Designing a nanobody against a bacterial DUF86 domain-containing protein

The surface this nanobody covers on its target, a bacterial DUF86 domain-containing protein, is mostly helical, with a short stretch of loop. It mixes hydrophobic side chains with polar and charged ones.

The target sequence is: MRDIASCLKDILGAIEAIDAFIANMDFDAFIRDNKTKSAVIAQLAMMGEAAKMIPQSVRTAHPDVSWKNMSGMRDRLIHGYFRVDYELVWHTITVVLPIEKRVIERMLEKPTF

The starting nanobody is: EVQLVESGGGQVETGGSLRLSCQASGSTSSIILIAWFRQRPGKEREFVATISSATGDPTYGSSVKGRFTISRDNAKSTVYLQMNSLKPEDTAVYYCYAFLDFGYSWGQGTQVTVSS

Folding the sequences together gives this model.
């Protein structure tokens, strides 16, 4: 079984990669940049898979992480033959993921797993 | 679908306090995360506070940490923002925000004005 800290680091790494990809962009720039959109979608998919690798006992013990949000990213990417709502993607990576990043960082600093 | 209704805004002097409320209705079980944002005059919307639906643990923006307190009443599907030690730079439209399984929702906003 993959180490829990490694899975958390994978999630954090995906969030950090997304931050780097969209640095100095607004939504208009993002929507026009097909390479960046594809890179972001790939990171969201990997983050979702890493979140699903976390054992249920750990997810239950750490309810302050929105595990449903993490796995929901993957499901959105697969759903509807890769029909992607890029407004929702942009919203998620600029509004939601920064909040989740802080929670993951705290778990890694003071592990209880 | 989720509707969010803010209340509690108004005018207050520097150093004063206000309590904002956000009542959620509709498919509230679909809410993954609920938060307060604000838009100061001439600025982009910025994060103020969020509260974990599971643990009640709060997270704050740096400009409001120590002065604002977010809390939740699950029985009323309501989230509160207690704003203490208000400053003129806290003048903004305050928005309730919900992130959902498939989408997101913003409230209409409530004006907070802090006078010198």
């Amino acid at each position: 079984m993959r180490d829990i800290a490694s899975c958390l680091k994978d999630i954090l790494g995906a969030i950090e990669a997304i931050d780097a990809f969209i640095a100095n962009m607004d939504f208009d720039a993002f929507i026009r940049d097909n390479k960046t959109k594809s890179a972001v979608i790939a990171q969201l998919a990997m983050m979702g898979e890493a979140a699903k690798m976390i054992p249920q006992s750990v997810r239950t013990a750490h309810p302050d992480v929105s595990w449903k949000n993490m796995s929901g990213m993957r499901d959105r990417l697969i759903h509807g033959y890769f029909r992607v709502d890029y407004e929702l993607v942009w919203h998620t990576i600029t509004v939601v993921l920064p909040i989740e990043k802080r929670v993951i960082e705290r778990m890694l600093e003071k592990p209880t797993f | 679908e989720v509707q969010l209704v803010e209340s509690g805004g108004g005018q207050v002097e520097t150093g004063g306090s206000l309590r904002l409320s956000c009542q959620a209705s509709g498919s509230t079980s679909s809410i993954i995360l609920i938060a307060w944002f604000r838009q100061r005059p001439g600025k982009e919307r910025e994060f103020v506070a969020t509260i974990s639906s599971a643990t009640g643990d709060p997270t704050y923006g740096s400009s409001v940490k120590g002065r604002f307190t977010i809390s939740r009443d699950n029985a009323k599907s309501t989230v509160y923002l207690q704003m203490n030690s208000l400053k003129p730079e806290d003048t903004a439209v305050y928005y309730c925000y919900a992130f959902l399984d498939f989408g997101y929702s913003w409230g209409q906003g409530t004006q907070v004005t802090v006078s010198s």

All structures and outcomes here are computed predictions, and none has been checked by experiment. Residues are numbered sequentially along each chain, not by an antibody scheme. Each variant is made from the best design so far, the incumbent, and compared with it. Mutations are always in the binder, whose variable loops are CDR1, CDR2 and CDR3.

Does binding rise after I32N+L100W? In the binder, Ile32 of CDR1 rests against target Asn69, while Leu100 of CDR3 has no lasting contact. Yes, predicted binding rises, and this variant becomes the incumbent. Asn32 still meets Asn69, and Trp100 finds no steady partner. An amide may suit a polar neighbour better than a hydrocarbon does, but the two mutations arrive together, so neither can take the credit.

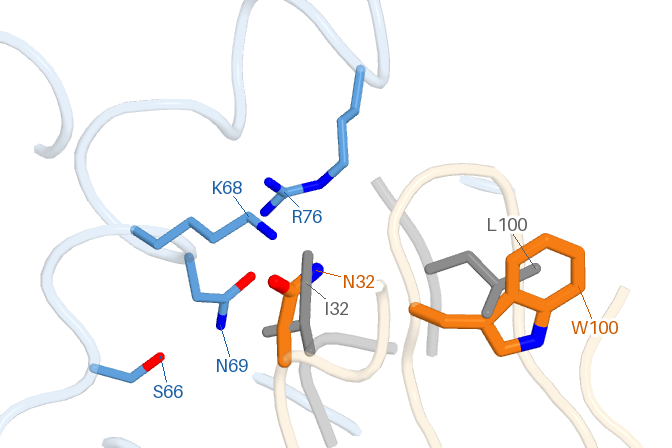
I32N+L100W near target Ser66, Lys68, Asn69 and Arg76, with old side chains gray, new ones orange and target residues blue. Only one of the repeated predictions is pictured each time, with dashes for its possible hydrogen bonds; the discussion ignores those that don't recur across predictions.

How should L33Y+Y97R rank against the incumbent? Binder Leu33 in CDR1 touches target Ile99, and binder Tyr97 in CDR3 lies against target His91 and Val95, hydrogen bonding to the histidine. The variant ranks far below in predicted binding and cannot be placed reliably on the target. Crowding at position 33 or a new charge beside hydrophobic surface could be responsible.

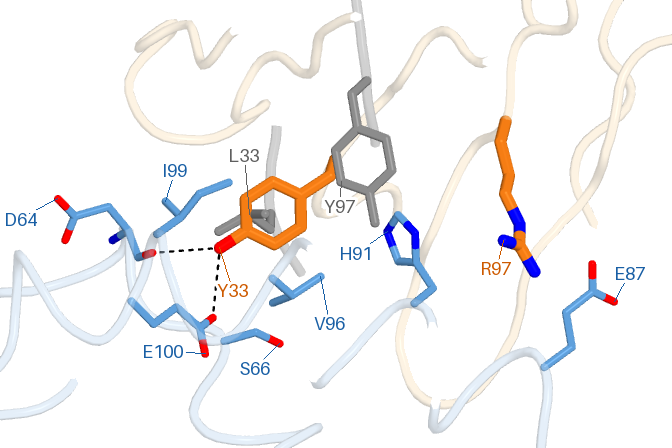
L33Y+Y97R, with target residues including His91, Val96 and Ile99.

Does D101Y, which removes the salt bridge between CDR3's Asp101 and target Lys68, make a weaker binder? Yes, a far weaker one is predicted, with no dependable bound arrangement. The likely cost is some combination of losing the charge pair and fitting a bulky ring into its place.

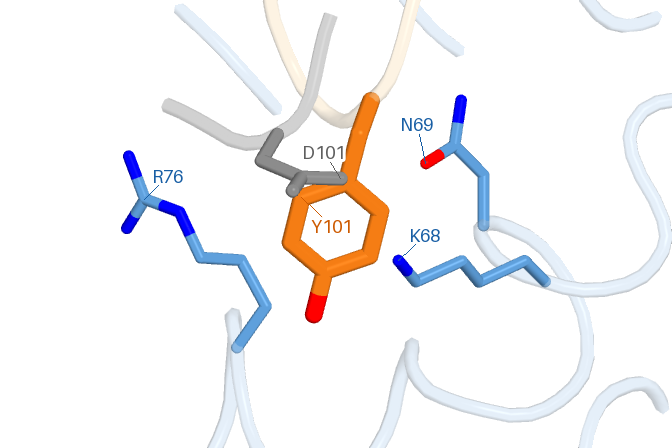
D101Y beside target Lys68, Asn69 and Arg76.

In CDR3, Phe99 contacts target Asn69 and Val96, while Tyr104 covers target Leu88 and His91. Does F99L+Y104G strengthen or weaken the complex? It greatly weakens the modelled complex, leaving the new contacts uncertain. Removing both rings probably sacrifices packing, and glycine may also loosen the loop.

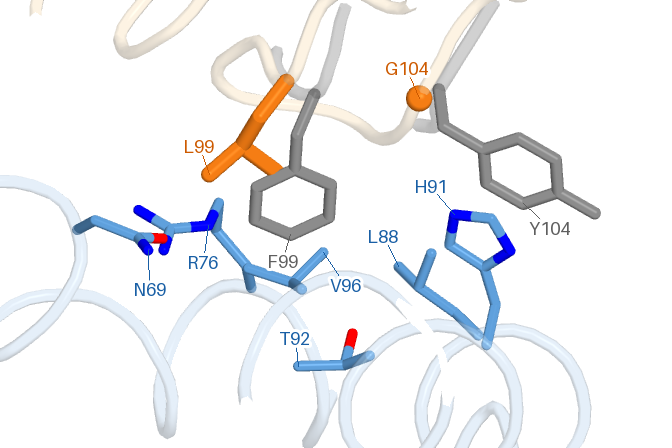
F99L+Y104G laid onto the earlier design's pose, near target Asn69, Leu88, His91 and Val96.

How does T59S+D101T alter recognition of the target? In the incumbent, Thr59 of CDR2 sits against target Arg102 and Val103, and Asp101 pairs with target Lys68. Predicted recognition worsens sharply, and no convincing complex emerges. Losing the aspartate is a plausible cause, though the methyl group removed at position 59 could matter too.

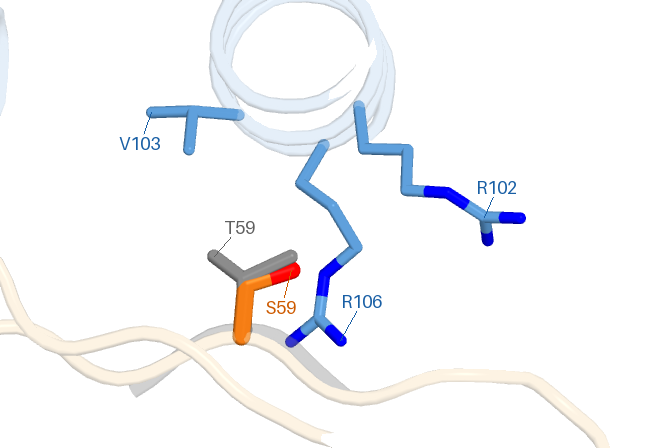
T59S laid onto the earlier design's pose, near target Arg102, Val103 and Arg106.

Does binding rise with T59N+F99W, which replaces the threonine on target Arg102 and Val103 and the phenylalanine on target Asn69 and Val96? No, it is predicted to fall. Binder Trp99 keeps the same partners, but Asn59 only grazes target Asp64, Arg102, Val103 and Arg106, and binder Asn32 loses its contact with Asn69. Either looser packing at 59 or a shift caused by the larger ring could explain the decline.

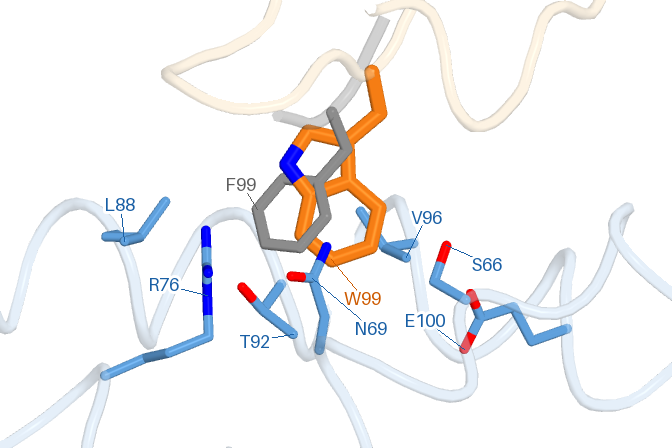
F99W among target residues including Asn69, Arg76 and Val96.

Binder Asp57 in CDR2 lies close to another negative charge, target Asp64. Where should D57E rank? It is about level in predicted binding, so the incumbent stays. The longer Glu57 reaches target Arg106 and forms a salt bridge. Binder Tyr97 also gains contact with target Ile99, while binder Phe99 and the Trp100 backbone engage target Arg76. These additions do not explain the flat result, a reminder that more contacts need not mean a better design.

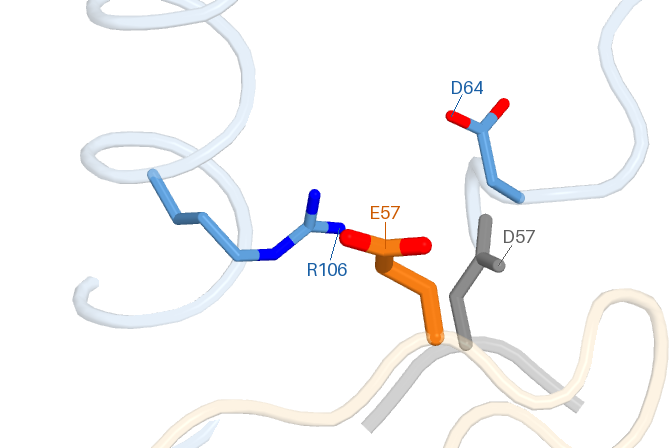
D57E with target Asp64 and Arg106.

Would N32A+Y97V make a weaker binder, given that Asn32 touches target Asn69 and Tyr97 engages target His91 and Val95? Yes, the prediction is much weaker, and the binder's position is unresolved. Valine has neither the reach nor the hydroxyl of tyrosine, which may account for the loss, although alanine removes an amide at the same time.

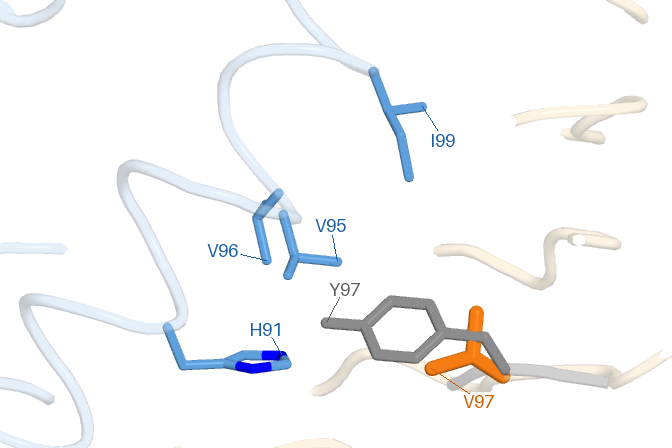
Y97V laid onto the earlier design's pose, near target His91, Val95, Val96 and Ile99.

Does N32L alone, changing the CDR1 residue against target Asn69, strengthen or weaken the complex? It weakens the predicted complex. Leu32 makes only glancing contact with target Ser66 and Asn69. Since leucine and asparagine are similar in shape, this polar patch appears to prefer the amide's chemistry.

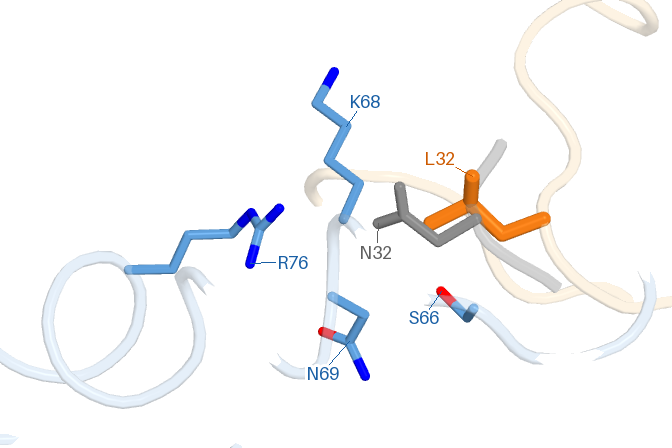
N32L beside target Ser66, Lys68, Asn69 and Arg76.

Binder Ser52 in CDR2 brushes target Pro63 and Asp64, and binder Tyr104 lies on target Leu88 and His91. What does S52N+Y104N do to recognition? Computed recognition becomes far worse, with no trustworthy placement. Both variants lacking Tyr104 have now fared badly, suggesting that its broad ring matters, but each carries a second mutation.

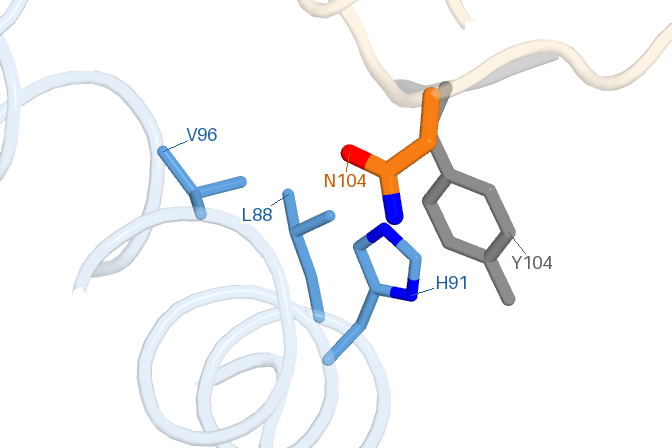
Y104N laid onto the earlier design's pose, near target Leu88, His91 and Val96.

Does binding rise when Y97M alone replaces the ring on target His91 and Val95? No, predicted binding falls steeply, and the new contacts cannot be established. Methionine is long and hydrophobic, so those properties seem insufficient here. The site probably favors a flat ring, a hydrogen bond to His91, or both.

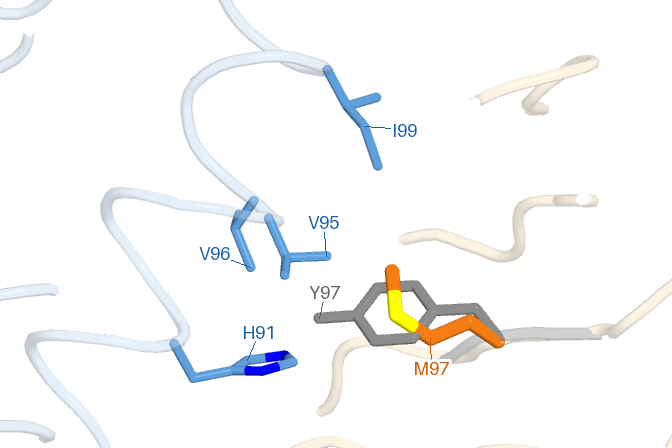
Y97M laid onto the earlier design's pose, near target His91, Val95, Val96 and Ile99.

How should F99R+D101E rank, when it changes both the ring on target Asn69 and Val96 and the acid paired with target Lys68? It ranks far below the incumbent in predicted binding, without a credible docked structure. Keeping a negative charge at 101 is not enough in this pairing. Arginine may sit poorly against the valine, or the longer glutamate may misplace its charge.

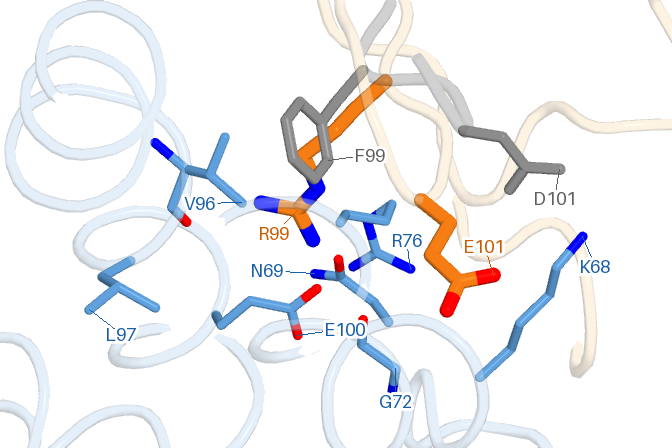
F99R+D101E laid onto the earlier design's pose, with target residues including Lys68, Asn69, Arg76 and Val96.

Thr50 in CDR2 nestles against target Ile99. Is the T50N variant a weaker binder? Yes, it is predicted to be weaker. Asn50 hardly reaches Ile99, and binder Asn32 loses target Asn69, although binder Phe102 and Trp106 pick up target Asn69 and Val95, respectively. Threonine's methyl group probably suits the isoleucine better than a polar amide does.

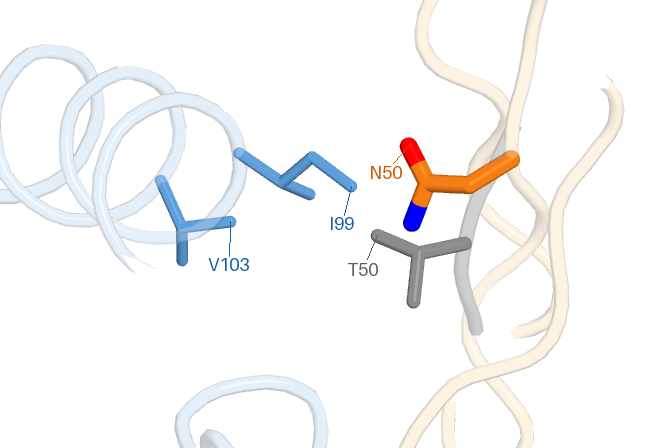
T50N with target Ile99 and Val103.

Does N32L+W100L strengthen or weaken the complex? It replaces the asparagine on target Asn69 and returns binder Trp100, which has no stable partner, to the original leucine. The modelled complex weakens. Leu32 skims target Ser66, Lys68 and Asn69, and Leu100 makes no lasting contact. The result resembles N32L alone, so any contribution from the tryptophan remains unclear.

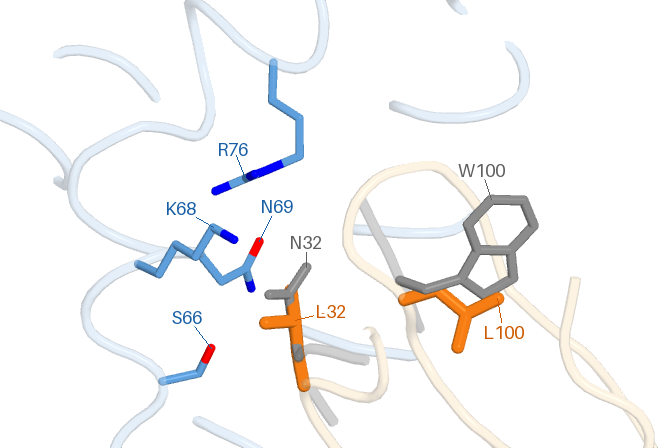
N32L+W100L near target Ser66, Lys68, Asn69 and Arg76.

How does F99Q+D101G alter recognition, as it exchanges the ring on target Asn69 and Val96 and the acid facing target Lys68? Predicted recognition worsens. Gln99 only brushes target Ser66, Asn69 and Val96, and binder Asn32 parts from Asn69. However, the Gly101 backbone hydrogen bonds to Asn69, the binder's Tyr60 backbone bonds to target Arg102, and binder Tyr97 and Phe102 gain packing. This rearrangement may be why the loss is milder than in the other variants that replace Asp101.

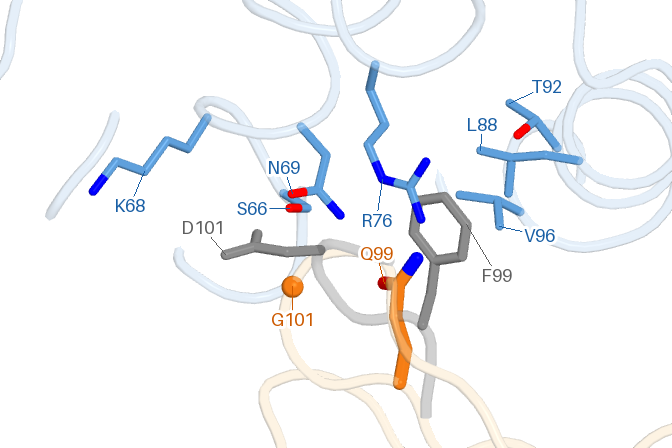
F99Q+D101G among target residues including Ser66, Lys68, Asn69 and Val96.

Does binding rise after Y97T, which puts a smaller hydroxyl-bearing residue where tyrosine meets target His91 and Val95? No, computed binding drops a long way, with no reliable bound geometry. Threonine holds its hydroxyl close to the backbone, so it probably reproduces neither the hydrogen bond nor the ring's packing.

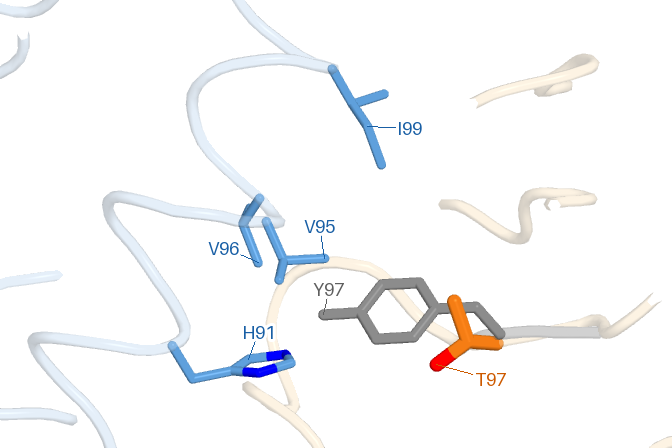
Y97T laid onto the earlier design's pose, near target His91, Val95, Val96 and Ile99.

Thr55 in CDR2 presses against Pro63 and Asp64 in the target's loop. How should T55N rank against the incumbent? It ranks far above in predicted binding and is carried forward. Asn55 itself scarcely touches Pro63, so its own contacts do not explain the gain. Elsewhere, binder Asn32 and Asp57 gain backbone hydrogen bonds to target Ser66 and Asp64, respectively, and binder Tyr97 reaches target Ile99. Removing the branched threonine may let the whole binder settle more favorably.

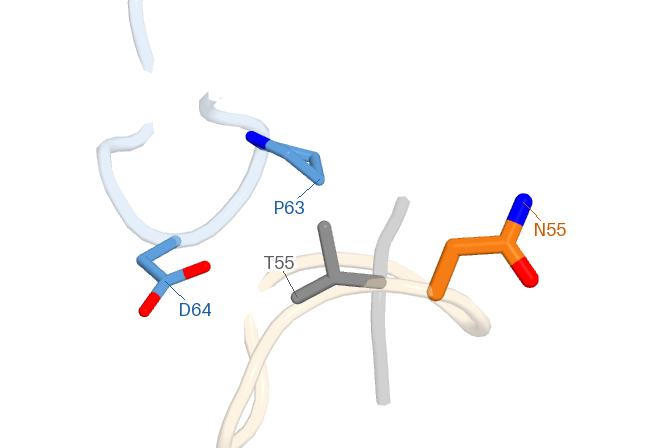
T55N beside target Pro63 and Asp64.

The best design overall is I32N+T55N+L100W. It is predicted to bind far better than the start, with moderate confidence in the modelled interface.

Its sequence is: EVQLVESGGGQVETGGSLRLSCQASGSTSSINLIAWFRQRPGKEREFVATISSANGDPTYGSSVKGRFTISRDNAKSTVYLQMNSLKPEDTAVYYCYAFWDFGYSWGQGTQVTVSS

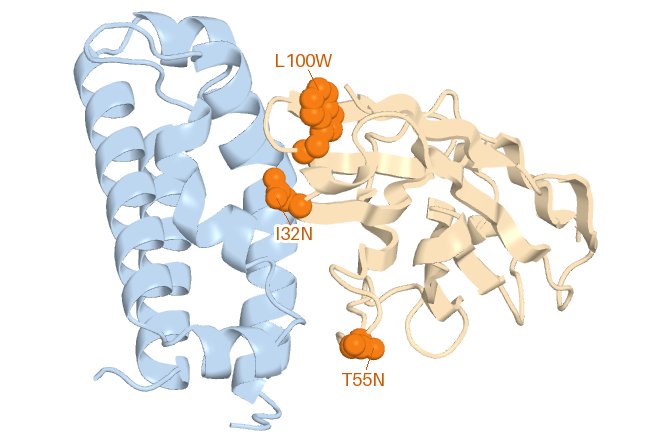
The whole final complex, with the target pale blue, the binder pale orange and side chains that differ from the start as orange spheres.

The predictions favor a binder that lays aromatic CDR3 side chains across the target's helical surface. The clearest case is binder Tyr97, which hydrogen bonds to target His91 and covers target Val95 and Ile99. Binder Phe99, on target Asn69 and Val96, and binder Tyr104, on target Leu88 and His91, also look worth keeping, though neither is tested alone. Target Ile99 is surrounded by binder Leu33, Thr50 and the framework residues Phe37 and Phe47, suggesting a preference for nonpolar contact there.

Around this core, the predictions favor compact polar residues on the binder: Asp101 opposite target Lys68, Asn32 beside target Ser66 and Asn69, and Asn55 near target Pro63, the only mutation to bring a gain by itself. In the final model, binder Ser52 hydrogen bonds to the Pro63 backbone, while binder Asp57 and Thr59 engage target Arg106. Binder Trp100 is retained without a demonstrated role.

The changes to avoid, by these predictions, are giving up Tyr97, putting a bulky ring at binder position 101, placing leucine at 32 and placing asparagine at 50. Each mutation is best judged across the whole interface, since a new salt bridge can leave predicted binding flat while a lighter local contact can accompany a large gain.